# One Change at a Time on a Greasy, Basic Helical Face

The target is the ChlI/MoxR AAA lid domain-containing protein, from the TACK group of archaea. The site poses a mixed chemical problem. Its helices offer a patch of leucine, isoleucine and alanine with a tryptophan at one side, and that patch wants greasy partners. Around it stand lysines, arginines and a histidine, which want something quite different. How should a binder satisfy both?

The binder is a nanobody, a single antibody domain that usually grips with three loops, CDR1, CDR2 and CDR3. Residues are numbered sequentially along each chain shown.

Target sequence: MKKYIVEIVNKIRSMKEIRIGPGPRASIWLYKGSRALAFIEGRGYVIPDDVKKIALLAIPHRFKLKPEVDIEPIEIVRKALEEVEVPKL

Starting nanobody: QVQLVESGGGLVQAGGTLKLSCAASGSISNLGYMAWYRQAPGKQRELVASIILDFMTYYADSVKGRFTISKDNAENTLYLRMNSLKPEDTAVYYCKAVTLRGLRLTYYWGQGTQVTVSS

This is the structural model for those sequences.
Amino acid sequence: MKKYIVEIVNKIRSMKEIRIGPGPRASIWLYKGSRALAFIEGRGYVIPDDVKKIALLAIPHRFKLKPEVDIEPIEIVRKALEEVEVPKL
Amino acid sequence: QVQLVESGGGLVQAGGTLKLSCAASGSISNLGYMAWYRQAPGKQRELVASIILDFMTYYADSVKGRFTISKDNAENTLYLRMNSLKPEDTAVYYCKAVTLRGLRLTYYWGQGTQVTVSS
Repeated sequence: MKKYIVEIVNKIRSMKEIRIGPGPRASIWLYKGSRALAFIEGRGYVIPDDVKKIALLAIPHRFKLKPEVDIEPIEIVRKALEEVEVPKL
Repeated sequence: QVQLVESGGGLVQAGGTLKLSCAASGSISNLGYMAWYRQAPGKQRELVASIILDFMTYYADSVKGRFTISKDNAENTLYLRMNSLKPEDTAVYYCKAVTLRGLRLTYYWGQGTQVTVSS
């Protein structure tokens, strides 16, 4: 699951709409948040949906778009999640 | 359905302290994301602080070290403790909550509370 988290962050950093990508703490927050969500839902393991949910909640305010971009930050995260290959557990 | 009502705003001298409250109808323990935003006259609404899953906090650079976001699930209330207030903190402060159903987000906003910081 750590590889999937890093791939999401790196995908966002590489997108043409991004002026300043997510910082190094973004991966840590996805990791910690997804583990916490799994635990709250009664699981001892993280599934890809845990990561997707935390990414949608946490990441939109951790990057800056180029001034000319007229897209909501959350839609950038949704696009990244669609384009990163979901790992097999 | 979640309804949010802010309180605790007011007039304060520069350097002062305020504590904002946001009372939620319904349980906020299941809300994935809560935040404080602010909007000064003629400006866009901006994120001030957020809290995710009761522990993951974020602060805008302009307030870092001065403001503290917290959540009390027993009282069903989100707080923003604001220390060392400056005139540029003058704004209407809004509470926001986001709920997830699957991957669909639903956004809830309060009506806002005015904070005025005099020099």

At the start, the binder's CDR2 and CDR3 supply most of the greasy contacts. Leu53, Phe55 and Met56 cover the target's Trp29, Gly33, Ala36 and Ile54, while Leu100 and Leu103 lie against Lys52, Lys53, Leu56 and Leu57. The backbone of Leu103 also hydrogen-bonds to the target's Arg78.

The structures and the binding outcomes below are all computer estimates, based on predicted interfaces; nothing has been measured. Each mutant is compared with the current lead, the best design so far, which at first is the starting nanobody.

## p.Gly32Lys

Gly32 sits in CDR1 and makes no steady contact with the target. Say whether p.Gly32Lys raises predicted binding.

It does, and by a large margin, so Lys32 is carried forward. The new side chain only grazes the target's Leu57. Elsewhere, the binder's Tyr58 now rests on Arg62 and Leu105 on Leu56. These contacts are too modest to explain so large a gain, especially for a positive charge facing a basic target.

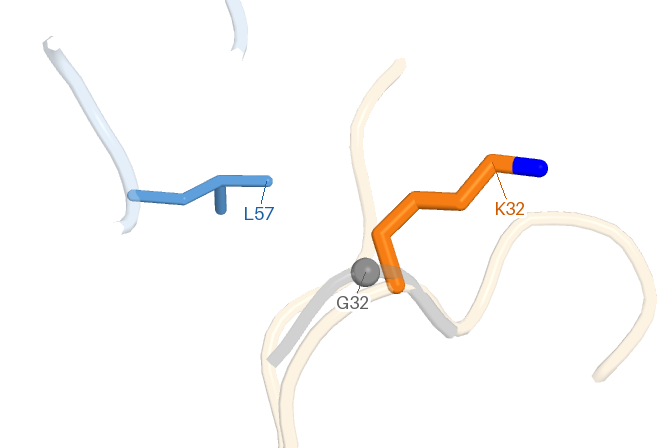
Close-up of p.Gly32Lys, with the old residue in gray, the new lysine in orange and the target's Leu57 in blue. Only one of the repeated predictions is pictured each time, with dashes for its possible hydrogen bonds; a bond that most other predictions lack is treated as absent in the text.

## p.Leu105Ile

Leu105, in CDR3, lies against the target's Leu56. If p.Leu105Ile went into the binder, would the complex be more or less stable?

Less stable, the model predicts, so the current lead keeps leucine. Ile105 touches both Leu56 and Ile74, and the binder's Tyr33 and Tyr107 gain contacts too. The one loss is between the binder's Leu53 and the target's Ile54. The contacts alone don't account for the drop.

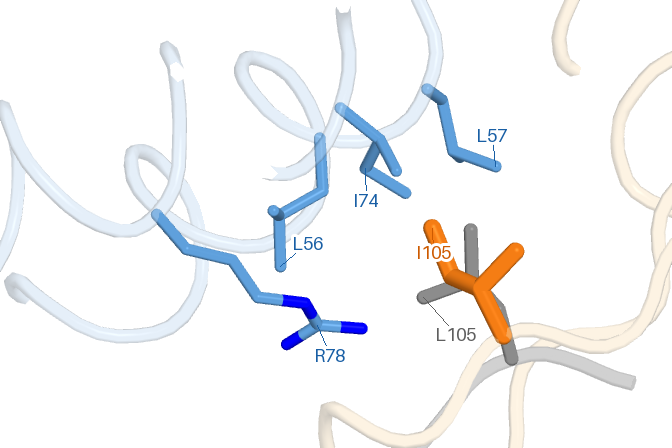
Close-up of p.Leu105Ile beside the target's Leu56, Leu57, Ile74 and Arg78.

## p.Phe55Met with p.Tyr107Phe

Phe55, in CDR2, covers the target's Ala36. Tyr107, in CDR3, lightly touches Ile74. Do p.Phe55Met and p.Tyr107Phe together strengthen the binding of the binder to the target?

No, binding is predicted to get weaker, and neither change is kept. Met55 makes only slight contact with Ala36 and Ile40, whereas Phe107 sits more firmly on Ile74. Losing the broad aromatic ring at 55 may matter, but the pair can't say which change is responsible.

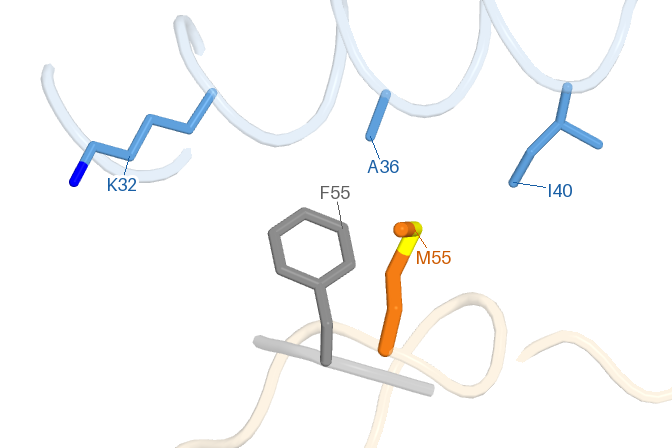
Close-up of p.Phe55Met, with the target's Lys32, Ala36 and Ile40.

## p.Tyr33Asn

Tyr33, in CDR1, lightly touches the target's Leu57 and His61. Suppose someone swapped in p.Tyr33Asn. Would that be an upgrade for binding?

No, a predicted downgrade, and Tyr33 stays. Asn33 still reaches Leu57 but no longer touches His61. Asparagine is smaller than tyrosine and has no aromatic ring, which probably makes it a poorer partner for this mixed spot.

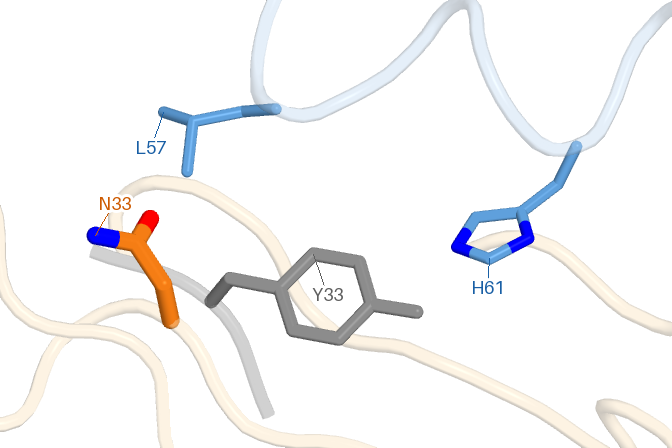
Close-up of p.Tyr33Asn near the target's Leu57 and His61.

## p.Tyr33Ile

The same tyrosine, with the same light contacts to Leu57 and His61, can be replaced by something greasy instead. Say whether p.Tyr33Ile raises predicted binding.

It doesn't; it lowers it sharply, and the current lead is unchanged. The model can't place this mutant reliably on the target, so there are no new contacts to read. Isoleucine is greasy but lacks tyrosine's ring and its polar hydroxyl. Taken with the asparagine result, this suggests that neither polarity nor grease alone is enough here.

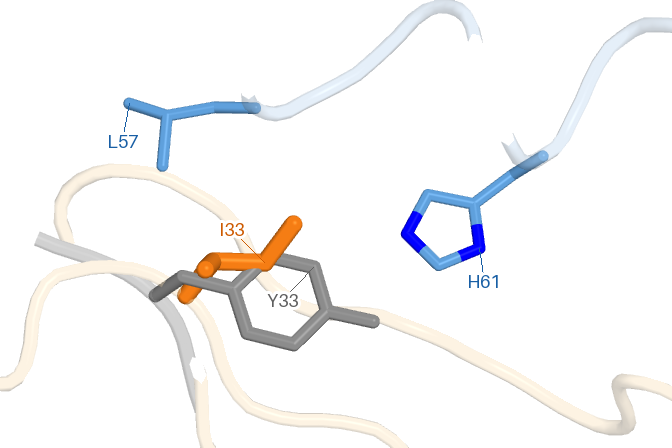
Close-up of p.Tyr33Ile near the target's Leu57 and His61.

## p.Met56Ile

Met56, in CDR2, nestles against the target's Trp29 and Gly33. If p.Met56Ile went into the binder, would the complex be more or less stable?

Much less stable, by prediction, so methionine remains. No trustworthy arrangement of the mutant emerges. Both side chains are greasy, so grease alone isn't the issue; methionine's longer, more flexible chain may suit the tryptophan and glycine better than a short, branched one.

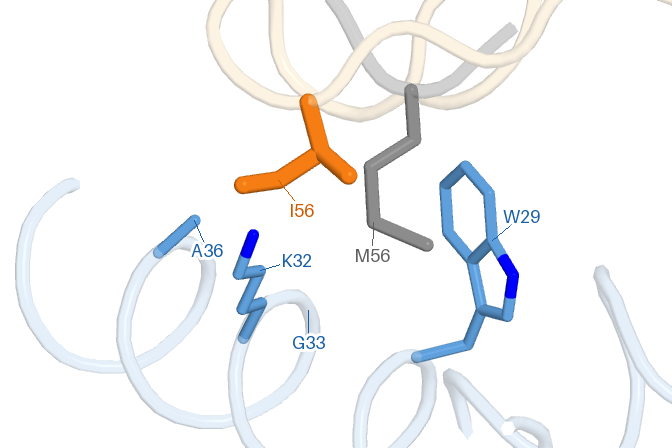
Close-up of p.Met56Ile beside the target's Trp29, Lys32, Gly33 and Ala36.

## p.Lys32Asp with p.Tyr58His

Lys32 grazes the target's Leu57, and Tyr58, in CDR2, rests on Arg62. Do p.Lys32Asp and p.Tyr58His together strengthen the binding of the binder to the target?

No, binding is predicted to become far weaker, and both original residues stay. The modelled interface is too uncertain to supply contacts. An acid at 32 might be expected to please a basic target, yet it doesn't rescue this mutant. Since the changes arrive together, the fault can't be assigned to either.

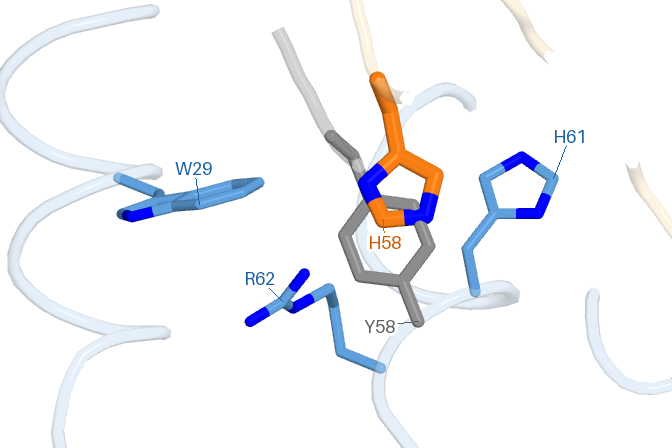
Close-up of p.Tyr58His near the target's Trp29, His61 and Arg62.

## p.Phe55Tyr with p.Met56Leu

Phe55 covers the target's Ala36, while its neighbor Met56 sits on Trp29 and Gly33. Suppose someone swapped in p.Phe55Tyr and p.Met56Leu. Would that be an upgrade for binding?

No, a large predicted downgrade, and neither change goes forward. Again the model settles on no dependable placement. Tyrosine adds a polar group where phenylalanine meets alanine, and leucine is shorter than methionine; either could hurt, but the pair doesn't separate them.

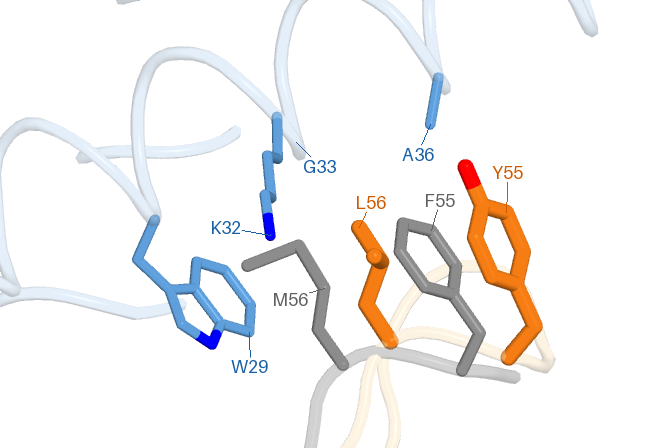
Close-up of p.Phe55Tyr and p.Met56Leu beside the target's Trp29, Lys32, Gly33 and Ala36.

## p.Leu53Ala

Leu53, in CDR2, presses against the target's Leu37 and Ile54. Say whether p.Leu53Ala raises predicted binding.

It doesn't; the predicted loss is large, and leucine stays in the current lead. The mutant has no reliable modelled contacts. Alanine is still nonpolar but much smaller, so the likely cost is greasy surface that would otherwise cover the target's own leucine and isoleucine.

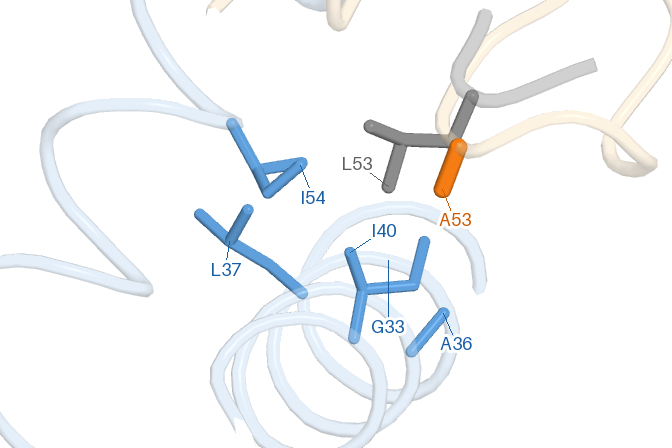
Close-up of p.Leu53Ala among the target's Gly33, Ala36, Leu37, Ile40 and Ile54.

## p.Leu103Arg

Leu103, in CDR3, lies on the target's Lys52, Lys53 and Leu56, and its backbone hydrogen-bonds to Arg78. If p.Leu103Arg went into the binder, would the complex be more or less stable?

Far less stable, the prediction says, and the change is dropped. The model gives no firm position for the mutant. Arginine replaces a greasy side chain with a positive charge close to two lysines, so repulsion and lost greasy contact are both plausible causes.

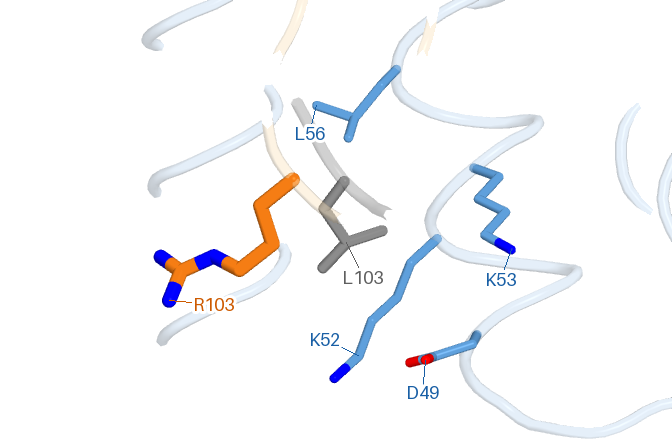
Close-up of p.Leu103Arg, laid onto the earlier design's pose, with the target's Asp49, Lys52, Lys53 and Leu56.

## p.Ile52Leu with p.Leu105Val

Ile52, in CDR2, touches the target's Leu57 and Ala58, and Leu105 touches Leu56. Do p.Ile52Leu and p.Leu105Val together strengthen the binding of the binder to the target?

Yes, they strengthen predicted binding, and both join the current lead. Leu52 now meets Trp29, Ile54 and Leu57, giving up Ala58, while Val105 reaches Leu56 and Ile74. The binder's Lys32 and Tyr33 also settle on Leu57, and Met56 on the target's Lys32. Wider greasy contact plausibly helps, though the credit can't be divided between the two changes.

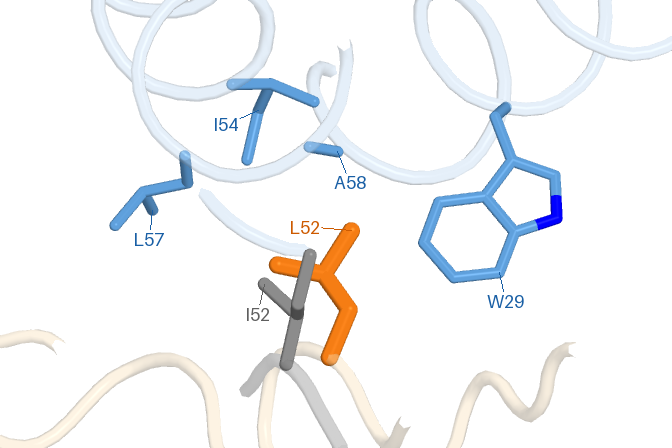
Close-up of p.Ile52Leu with the target's Trp29, Ile54, Leu57 and Ala58.

## p.Leu100Tyr

Leu100, in CDR3, covers the target's Lys53 and Leu57. Suppose someone swapped in p.Leu100Tyr. Would that be an upgrade for binding?

No, a steep predicted downgrade, so Leu100 stays. Tyr100 keeps the contacts with Lys53 and Leu57, but the binder's Lys32 loses its hold on Leu57. Tyrosine is bulkier and more polar than leucine, which may disturb the fit, but the contacts only hint at why the drop is so large.

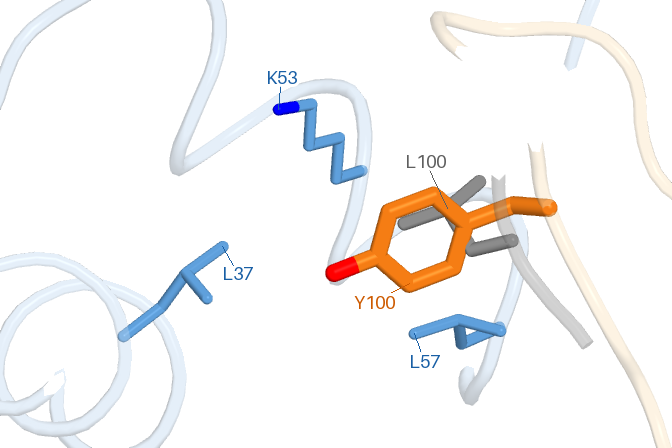
Close-up of p.Leu100Tyr beside the target's Leu37, Lys53 and Leu57.

## p.Tyr58Asp

In the current lead, Tyr58 lies against the target's Trp29 and Arg62. Say whether p.Tyr58Asp raises predicted binding.

It does, and Asp58 is carried forward. The aspartate keeps contact with Trp29 and forms a salt bridge with Arg62, while the binder's Tyr33 loses its contact with Leu57. Negative meeting positive is the likely reason that this smaller residue pays off.

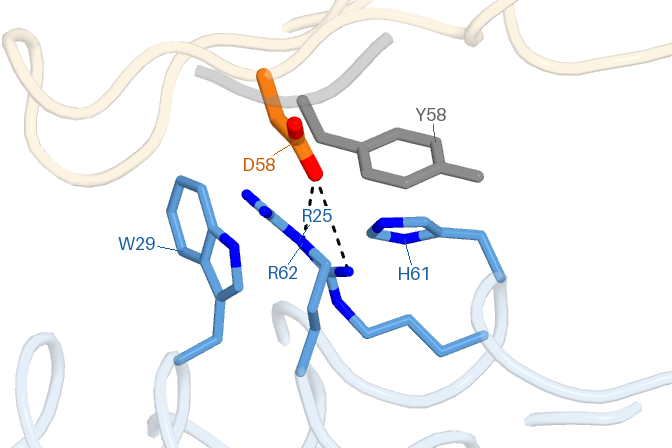
Close-up of p.Tyr58Asp near the target's Arg25, Trp29, His61 and Arg62.

## p.Leu100Arg with p.Leu103Met

Leu100 covers the target's Lys53 and Leu57. Leu103 lies on Lys52, Lys53 and Leu56, with its backbone bonded to Arg78. If p.Leu100Arg and p.Leu103Met went into the binder, would the complex be more or less stable?

Much less stable, by prediction, and both leucines stay. No believable set of contacts comes out of the model. A positive charge at 100 would sit near Lys53, a probable liability, but the methionine's share remains unknown.

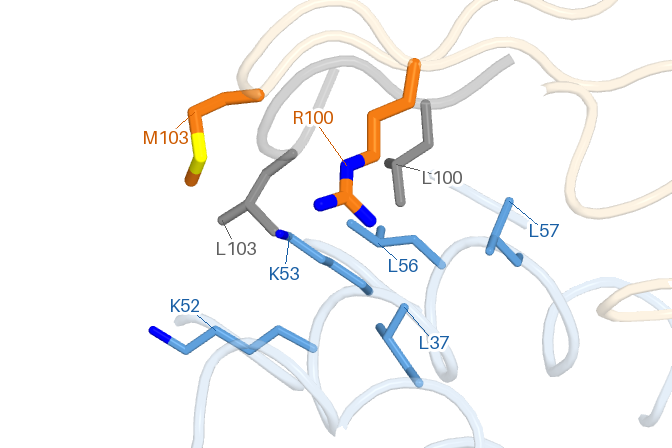
Close-up of p.Leu100Arg and p.Leu103Met, laid onto the earlier design's pose, with the target's Leu37, Lys52, Lys53, Leu56 and Leu57.

## p.Asn30Phe

Asn30 belongs to CDR1 but has no steady contact with the target. Does p.Asn30Phe strengthen the binding of the binder to the target?

No, predicted binding stays about the same, and the current lead keeps asparagine. Phe30 finds no steady contact either. A large greasy ring can't contribute much if it doesn't reach the target's surface.

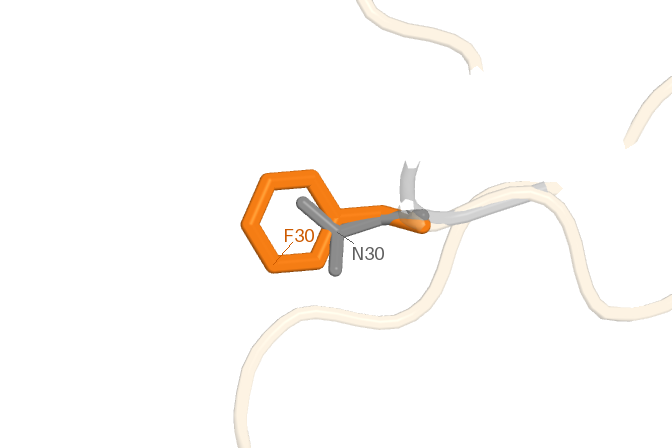
Close-up of p.Asn30Phe, where no target residue is close enough to be drawn.

## p.Thr57Pro

Thr57, in CDR2, brushes the target's Trp29. Suppose someone swapped in p.Thr57Pro. Would that be an upgrade for binding?

No, more of a wash in the prediction, and threonine stays. Pro57 brushes Trp29 just as lightly, which fits the flat result.

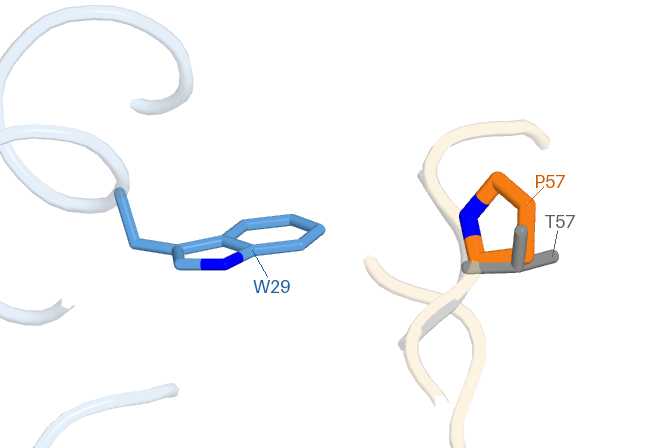
Close-up of p.Thr57Pro beside the target's Trp29.

## p.Ile28Thr

Ile28, at the CDR1 end of the interface, has no steady contact with the target. Say whether p.Ile28Thr raises predicted binding.

It doesn't; predicted binding is flat, and isoleucine remains. Thr28 makes no steady contact either, so trading grease for polarity here changes little at the interface.

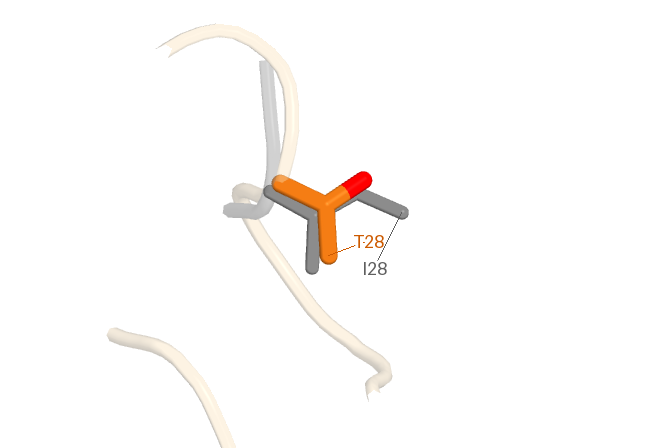
Close-up of p.Ile28Thr, where no target residue is close enough to be drawn.

## p.Leu103Glu with p.Val105Met

Leu103 lies on the target's Lys52, Lys53 and Leu56, with its backbone bonded to Arg78, and Val105 covers Leu56 and Ile74. If p.Leu103Glu and p.Val105Met went into the binder, would the complex be more or less stable?

Far less stable, the model expects, so neither change is kept. The mutant has no dependable placement. Glutamate could in principle attract the lysines, yet any such attraction doesn't save the pair. Losing grease at 103 may be part of the cost, but methionine at 105 is a possible culprit too.

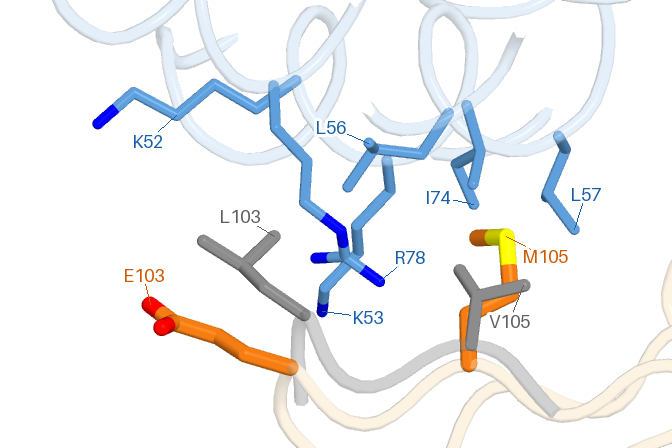
Close-up of p.Leu103Glu and p.Val105Met with the target's Lys52, Lys53, Leu56, Leu57, Ile74 and Arg78.

## What this target wants from a binder

The best design overall is the one that carries p.Gly32Lys, p.Ile52Leu, p.Leu105Val and p.Tyr58Asp. It is predicted to bind far better than the starting nanobody.

Best design: QVQLVESGGGLVQAGGTLKLSCAASGSISNLKYMAWYRQAPGKQRELVASILLDFMTDYADSVKGRFTISKDNAENTLYLRMNSLKPEDTAVYYCKAVTLRGLRVTYYWGQGTQVTVSS

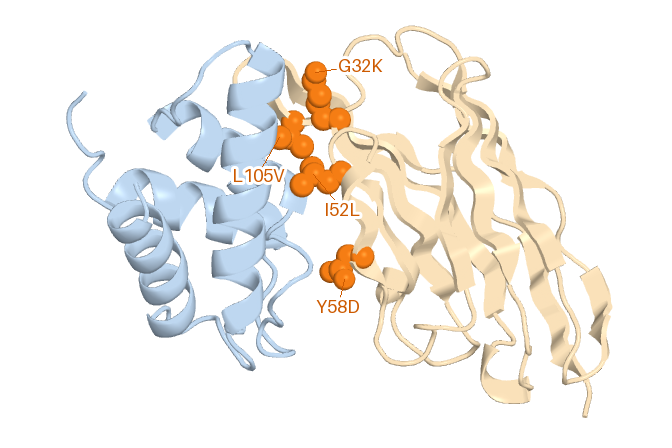
The whole final complex, with the target in pale blue, the binder in pale orange and the side chains that differ from the start as orange spheres.

The predictions favor a greasy core with selected polar contacts at its edge. In CDR3, they favor leucine at 100 and 103: tyrosine at 100 and arginine at 103 each cost a great deal alone. At 105, valine appears in the best design, but it arrived with Leu52, and isoleucine alone did worse than leucine, so size and greasiness don't tell the whole story there.

In CDR2, leucine at 53 supplies bulk that alanine can't. Methionine at 56 is favored over isoleucine, and phenylalanine at 55 looks worth keeping, though its replacements were only tried in company. Leucine at 52 is promising on the same terms as Val105.

At the edge, aspartate at 58 pairs with the target's Arg62, the clearest case of charge helping. Tyrosine at 33 outdoes both asparagine and isoleucine, and in the best design it hydrogen-bonds to the target's His61. Lysine at 32 is strongly favored over glycine, for reasons the contacts leave open.

What should be avoided? Above all, charge in place of the CDR3 leucines, and positive charge near the target's lysines and arginines without a clear benefit. The binder's Lys64 already sits close to Arg25, a like-charge pairing that remains untested. Positions 28, 30 and 57 seem tolerant, so changes there are expected to matter less than protecting the core.